Mutating a minibinder against an antitoxin domain protein

The target is an antitoxin Xre/MbcA/ParS-like toxin-binding domain-containing protein from Burkholderiaceae.

Target sequence: MFKNQLWRVIGVSTILNLDLPALHQEGENLRKRIRRQSKLRTHEDAIQSESANAERHALVDHGKLLRMEDYIGAAGVTEKKLSKSLASGKVFSVELEGEVYIPGFFLSPMIHHNDFAKVIRSLGDISGWSRWDFFTTPAETLGGSTPLQFLAIKKVKPVLKAAGEFAKR

Starting binder sequence: SEEEIERIVDAVARFIEEGMSEEVAEELAKDLSEEEIEEIAKRVLKRRGADPDDPIDVEIMRGVVKLAIRRAKEYLEARR

In silico complex, binder last:
């Protein structure tokens, strides 16, 4: 489902080009209206963030995001090995209300570890939540499938191309 | 039927490992209910050593089964 993608599309900021050097009463009225619009958009962004946080908590509740210690146990790795994997970009984490989680899909036997690392590298230096969104959101360039689904059938190149384009935003 | 389900499971497994072929496409080009797709997905997961009740893997594999079916129908139509 594209809730985050739809939100980003809808959240297009209004570009205001104001020639404010001629500011008398009319300029002050225009500046005041621009500030009200900016504050309204900030309020809408806060509402969207609260909805996103509720969805993110559901991911934890449903076991799609694992606490660090739960991931270590399930993956059969040491804390040191996990730290190295995070630092080298073989896995990534997300943060929710100060707690760190690892996506459970890294435990899937259907997807090769090297393929995850390649896609993470192509996504570049973006937030963990943006990486999560990329992997889990159906994409038109993938025929409505998610990147995870394409990786599960070993179709890595289309995912790498999509990741590079996702990173350019 | 149980026999048909197992042939479809075999075809999905072959699609994943080898890609589409005429033999695979003929087994996969079917209209299946969501319940049948989930059953096939769980059986493919089990064969691959995954937990058939893992919600993450089930969601991924259901999507793979749907993709395989769509690709099979397209494959056969392109040949006709």
């Amino acid at each position: 489902m594209f809730k985050n993608q739809l939100w980003r599309v809808i959240g297009v900021s209004t570009i205001l080009n104001l020639d404010l050097p001629a500011l008398h009463q009319e300029g002050e009225n225009l500046r005041k209206r621009i500030r009200r619009q900016s504050k309204l958009r900030t309020h809408e962004d806060a509402i969207q963030s609260e909805s996103a946080n509720a969805e993110r908590h559901a991911l934890v509740d449903h076991g799609k995001l694992l606490r660090m210690e739960d991931y270590i146990g399930a993956a059969g790795v040491t804390e040191k090995k996990l730290s190295k994997s995070l630092a080298s970009g073989k896995v990534f984490s997300v943060e929710l209300e100060g707690e760190v989680y690892i996506p459970g899909f890294f435990l899937s036997p259907m997807i090769h570890h090297n393929d995850f690392a390649k896609v993470i590298r192509s996504l570049g230096d973006i937030s963990g939540w943006s990486r999560w969104d990329f992997f889990t959101t159906p994409a038109e360039t993938l025929g409505g499938s998610t990147p995870l689904q394409f990786l599960a059938i070993k179709k890595v190149k289309p995912v790498l191309k999509a990741a590079g384009e996702f990173a350019k935003r | 039927s149980e026999e048909e389900i197992e042939r479809i499971v075999d075809a999905v497994a072959r699609f994943i490992e080898e890609g589409m072929s005429e033999e695979v496409a003929e087994e996969l080009a079917k209209d299946l209910s969501e319940e049948e797709i989930e059953e096939i997905a769980k059986r493919v997961l089990k064969r691959r050593g995954a937990d058939p009740d893992d919600p993450i893997d089930v969601e991924i594999m259901r999507g793979v089964v749907k993709l395989a079916i769509r690709r099979a129908k397209e494959y056969l139509e392109a040949r006709r």

All structures and binding effects described here are computational predictions; none comes from a laboratory measurement.

What does R70Q+R71G, in the binder's fourth helix, do to the starting design?

Prediction: Computed binding goes down. Binder Arg70 originally hydrogen-bonds to the backbone of target Gly143, while Arg71 grazes target Phe150. The mutant cannot be placed reliably, so its contacts are unknown. Glutamine may fall short of that backbone, and glycine may loosen the helix. The starting design remains the working design.

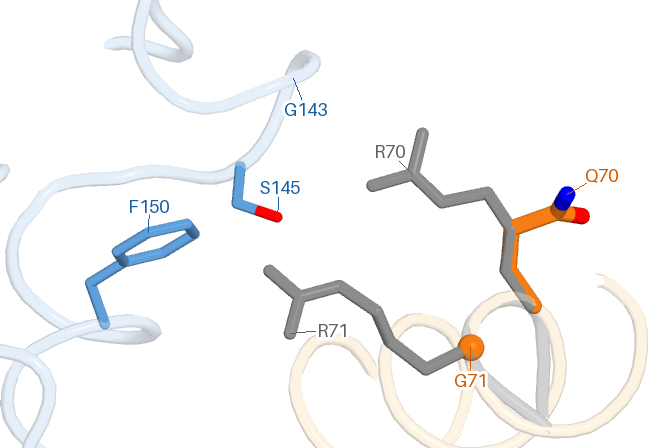
R70Q+R71G overlaid on the earlier pose near target Gly143, Ser145 and Phe150, with old side chains gray, new ones orange and target residues blue. The close-ups each come from a single predicted structure, whose polar contacts are dashed; the discussion ignores those that don't recur across predictions.

How does R48Y+V64G, in helices 3 and 4, fare?

Prediction: Computed binding drops sharply, and no dependable pose emerges. In the working design, Arg48 only brushes target Met110, but Val64 rests against target Gln149 and Ile153. Glycine removes that nonpolar side chain, a plausible cause, although the bulky tyrosine could also contribute.

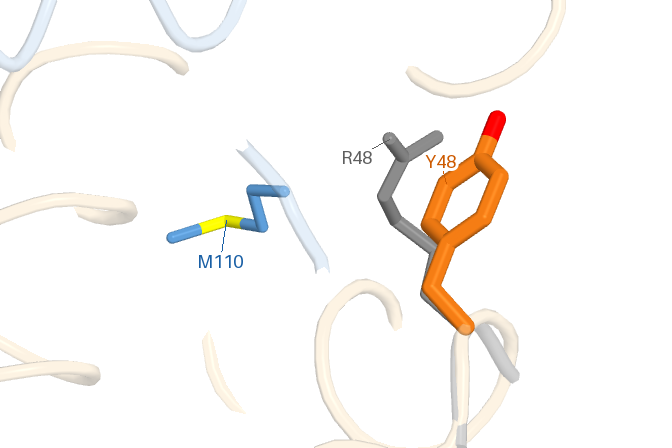
R48Y overlaid on the earlier pose beside target Met110.

What happens with F15Q+R70K, in helices 1 and 4?

Prediction: Computed binding goes down, leaving the binder's placement uncertain. Binder Phe15 lies against target Ile153, a nonpolar partner that may suit glutamine poorly. Lysine keeps the charge of Arg70 but has fewer ways to donate hydrogen bonds around target Gly143. Their effects cannot be separated here.

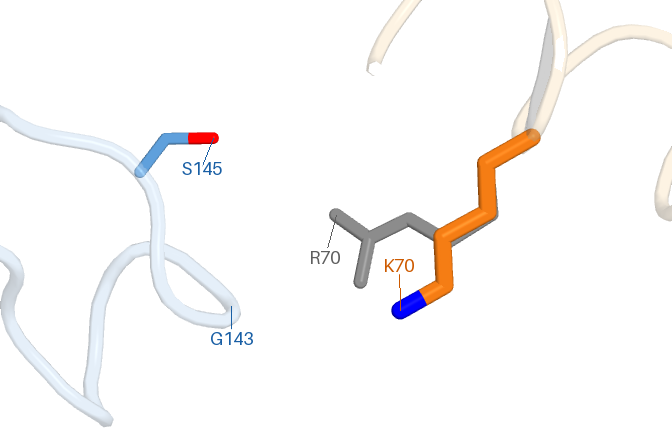
R70K overlaid on the earlier pose near target Gly143 and Ser145.

What follows from D54N+L67P, in a binder loop and helix 4?

Prediction: This mutant lowers computed binding and has no trustworthy pose. Binder Asp54 has no lasting target contact to lose, whereas Leu67 sits against target Phe150. Proline is the likelier cause, since it lacks the backbone hydrogen a helix needs and replaces a nonpolar contact residue.

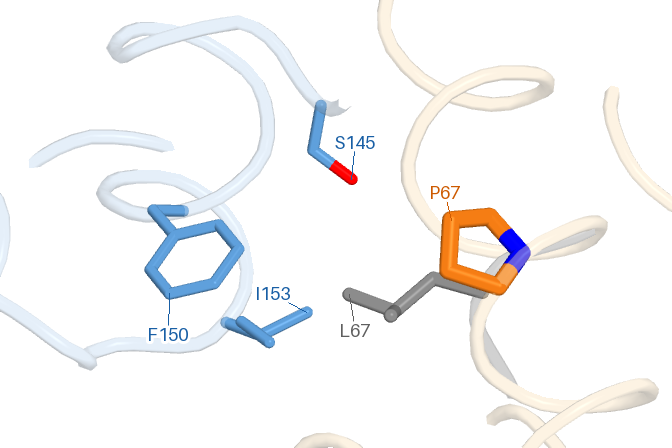
L67P overlaid on the earlier pose near target Ser145, Phe150 and Ile153.

How does the binder respond to I16V+D57Q, in helices 1 and 4?

Prediction: Computed binding falls, with no reliable pose. Binder Ile16 only skims target Ala152 and Ile153. Asp57 does more, hydrogen-bonding to target Ser108 and nestling against it and Met110. A short carboxylate accepts hydrogen bonds well, and the longer, neutral glutamine may not reproduce that fit.

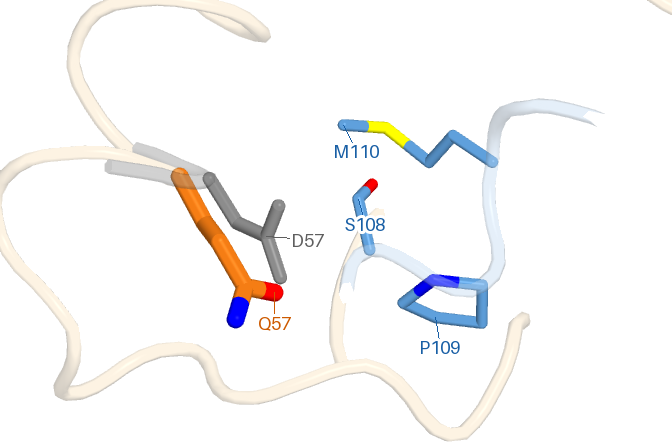
D57Q overlaid on the earlier pose near target Ser108, Pro109 and Met110.

What is the effect of L45F+P55L, in helices 3 and 4?

Prediction: Down goes computed binding, and the pose is unresolved. Binder Leu45 leans on target Met110, where a rigid phenylalanine ring might be too bulky. Pro55 hardly reaches target His62, but replacing it could alter how helix 4 begins.

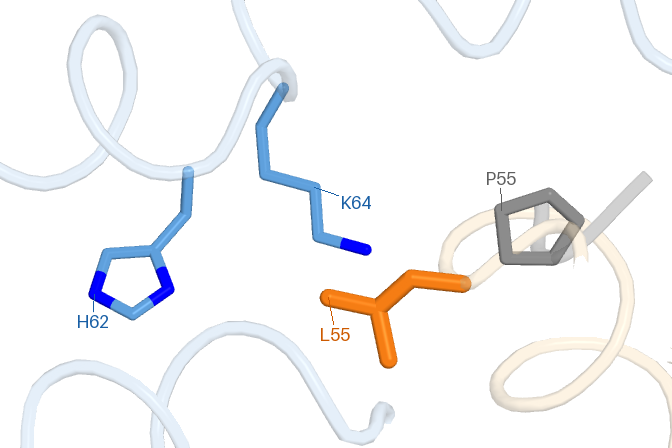
P55L near target His62 and Lys64.

What does D54N+R71M, in the loop and helix 4, do?

Prediction: Computed binding goes up greatly. Like the aspartate before it, binder Asn54 makes no persistent target contact. Position 71 trades a faint touch on target Phe150 for one on Lys155. These contacts do not explain the gain, though removing a positive charge near a target lysine may help. Neither mutation can be credited alone, and both enter the working design.

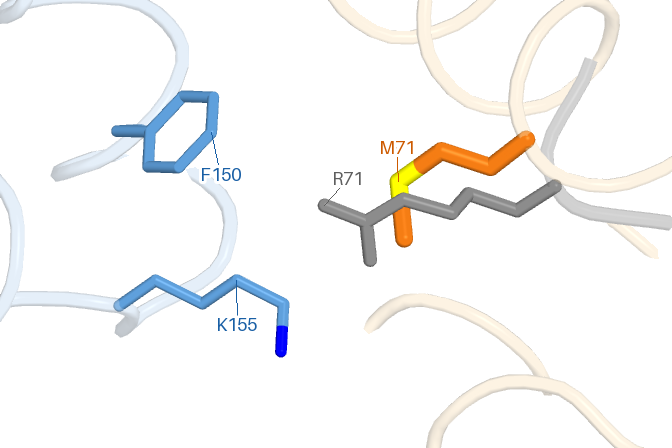
R71M near target Phe150 and Lys155.

How does A50M+D57N, in the loop and helix 4, compare with this working design?

Prediction: Computed binding goes down steeply, and the binder adopts a different pose. Ala50 grazes target Pro109, whereas Met50 grazes target Leu16. Asn57 loses the aspartate's hold on target Ser108 and Met110. Asparagine is nearly the same size, so the carboxylate itself may matter, but the larger methionine could also drive the shift.

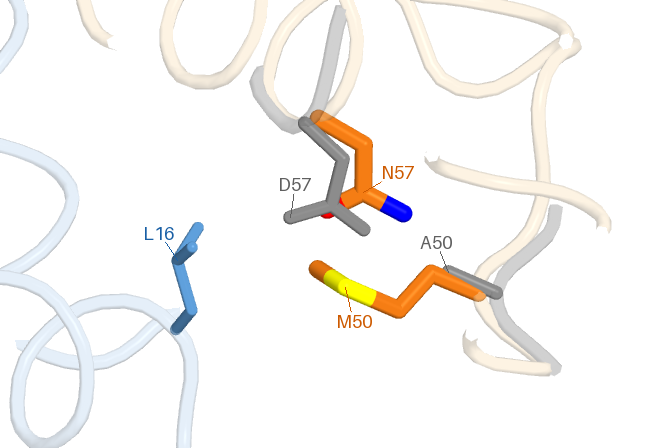
A50M+D57N near target Leu16, with the old binder overlaid on the new pose.

What happens when G63Y+L67Y is made in helix 4?

Prediction: There is a large fall in computed binding, and no credible pose. Binder Gly63 lies just within reach of target Gln149, and Leu67 meets target Phe150. Large rings on neighboring helical turns probably crowd this face of the binder.

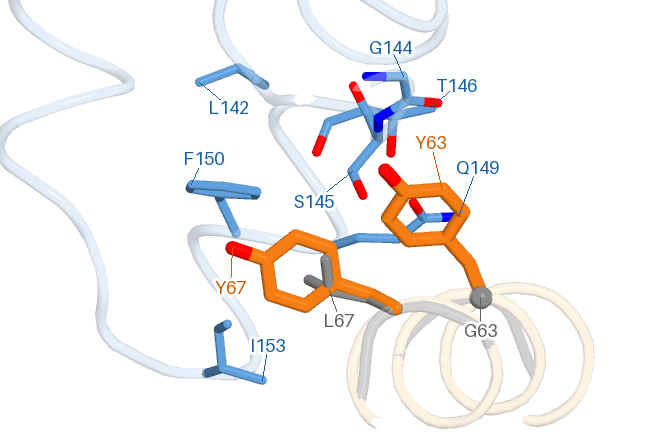
G63Y+L67Y overlaid on the earlier pose near target Ser145, Gln149, Phe150 and Ile153.

And D57I+I60L, in the same helix?

Prediction: Computed binding goes far down, with the placement again in doubt. An isoleucine side chain cannot make the hydrogen bond from binder Asp57 to target Ser108. Leucine keeps position 60 nonpolar, but its different branching may fit target Met110 less well than Ile60 does.

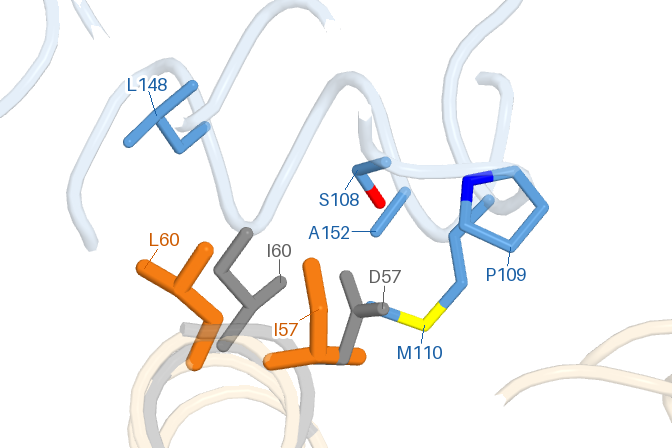
D57I+I60L overlaid on the earlier pose near target Ser108, Met110 and Leu148.

What does I56N+R70K, at opposite ends of the helix 4 contact surface, do?

Prediction: Computed binding stays about level. Binder Ile56 touches target Lys64, Gly104 and Phe105; Asn56 gives up Phe105 but adds a hydrogen bond to the target's Gly63 backbone. Lys70 keeps the arginine's bond to the Gly143 backbone but loses its bond to target Ser145, and binder Val64 slips off target Gln149. Gains and losses may cancel, and the mutations are not kept.

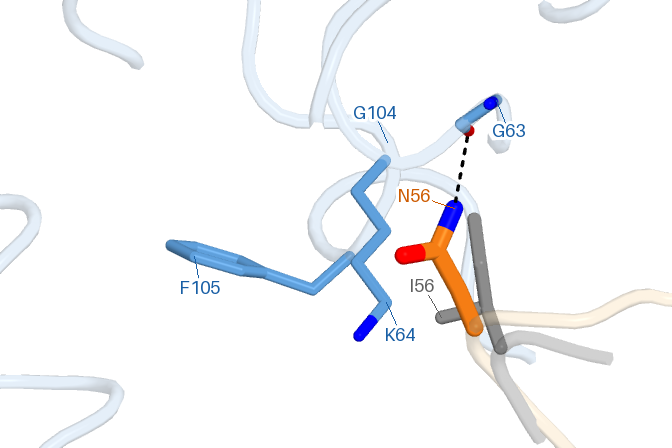
I56N near target Gly63, Lys64, Gly104 and Phe105.

How does L45V+R48Q, in helix 3, fare?

Prediction: Computed binding goes up. Binder Arg48 sits near the similarly charged target Lys154, while neutral Gln48 settles against target Met110. Val45 only brushes Met110, which Leu45 contacted more fully. Relief of charge repulsion is a reasonable inference, with glutamine perhaps making up for the smaller valine. Both mutations join the working design.

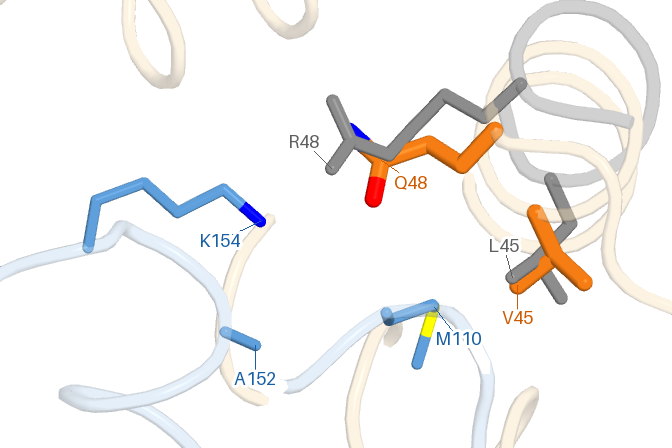
L45V+R48Q near target Met110, Ala152 and Lys154.

What comes of I56T+L67S, in helix 4?

Prediction: Computed binding goes down heavily. Binder Thr56 retains target Phe105 but loses Lys64 and Gly104. Ser67 hydrogen-bonds to target Ser145 in place of the leucine's contact with Phe150. The new bond seems a poor exchange for nonpolar packing, especially as a polar residue at position 56 was tolerated earlier.

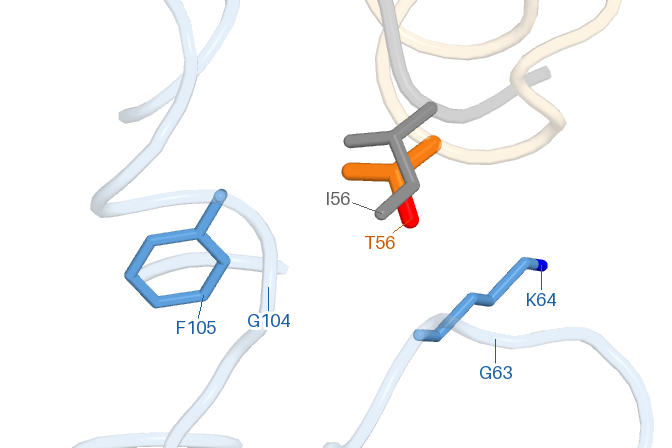
I56T near target Gly63, Lys64, Gly104 and Phe105.

What is the result of D57M+R70N, also in helix 4?

Prediction: The mutant shows a steep decline in computed binding. Binder Met57 lies against target Leu107 and Ser108 but lacks the aspartate's hydrogen bond and Met110 contact. Asn70, apparently too short, loses the bond to target Gly143. Binder Ile16 and Ile60 also leave target Ile153 and Gln149, respectively, suggesting that the lost polar bonds help seat the binder.

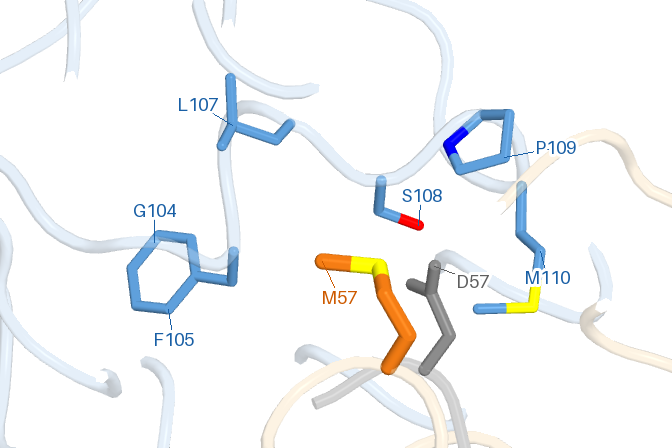
D57M near target Leu107, Ser108 and Met110.

What does F15L+I56V, in helices 1 and 4, do?

Prediction: Computed binding rises. Binder Leu15 gives up the phenylalanine's contact with target Ile153, and Val56 keeps target Lys64 and Phe105 while losing Gly104. Elsewhere, binder Leu67 gains Ile153, and Arg70 presses against target Gly143 and adds a hydrogen bond to the Leu142 backbone, although Ile60 loses target Gln149. The smaller side chains may let helix 4 settle differently. Both mutations are kept.

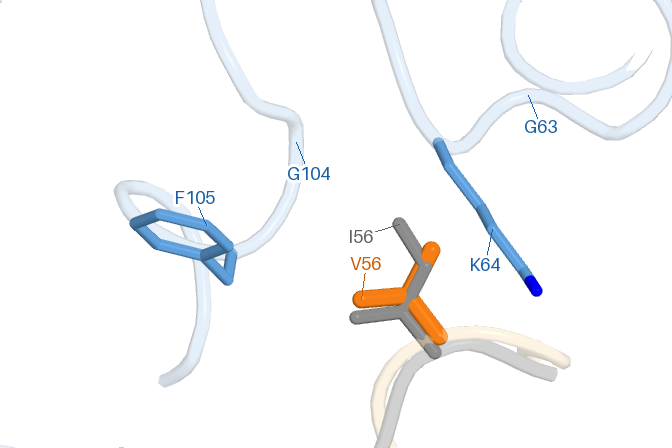
I56V near target Gly63, Lys64, Gly104 and Phe105.

This last mutant is the best design overall, carrying F15L+L45V+R48Q+D54N+I56V+R71M. Its computed binding is far above that of the start, and its interface is predicted with confidence.

Final binder sequence: SEEEIERIVDAVARLIEEGMSEEVAEELAKDLSEEEIEEIAKRVVKRQGADPDNPVDVEIMRGVVKLAIRMAKEYLEARR

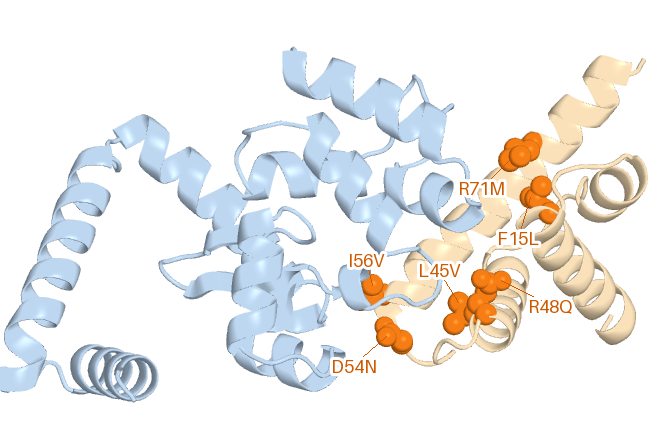
The final complex, with the target pale blue, the binder pale orange and side chains that differ from the start as orange spheres.

The predictions favor an interface carried mainly by the binder's fourth helix, with moderately sized nonpolar side chains along it. Val56 meets target Lys64 and Phe105, Ile60 and Met61 meet Met110, and Val64, Leu67 and Met71 gather around Ile153, with Leu67 also covering Phe150. Neutral Gln48 adds to the Met110 contact from helix 3.

They also favor polar anchors: binder Asp57 bonded to target Ser108, Glu59 in a salt bridge with target Lys64 (never varied here), and a long hydrogen-bond donor at position 70. Arginine there reaches target Ser145 and the Leu142 and Gly143 backbone, though lysine is tolerated in one mutant.

Because mutations come in pairs, the cautions are inferences. The predictions argue against replacing binder Asp57 or Leu67, introducing glycine or proline within helix 4, placing bulky rings at positions 63 and 67, and putting positive charge near target Lys154 and Lys155.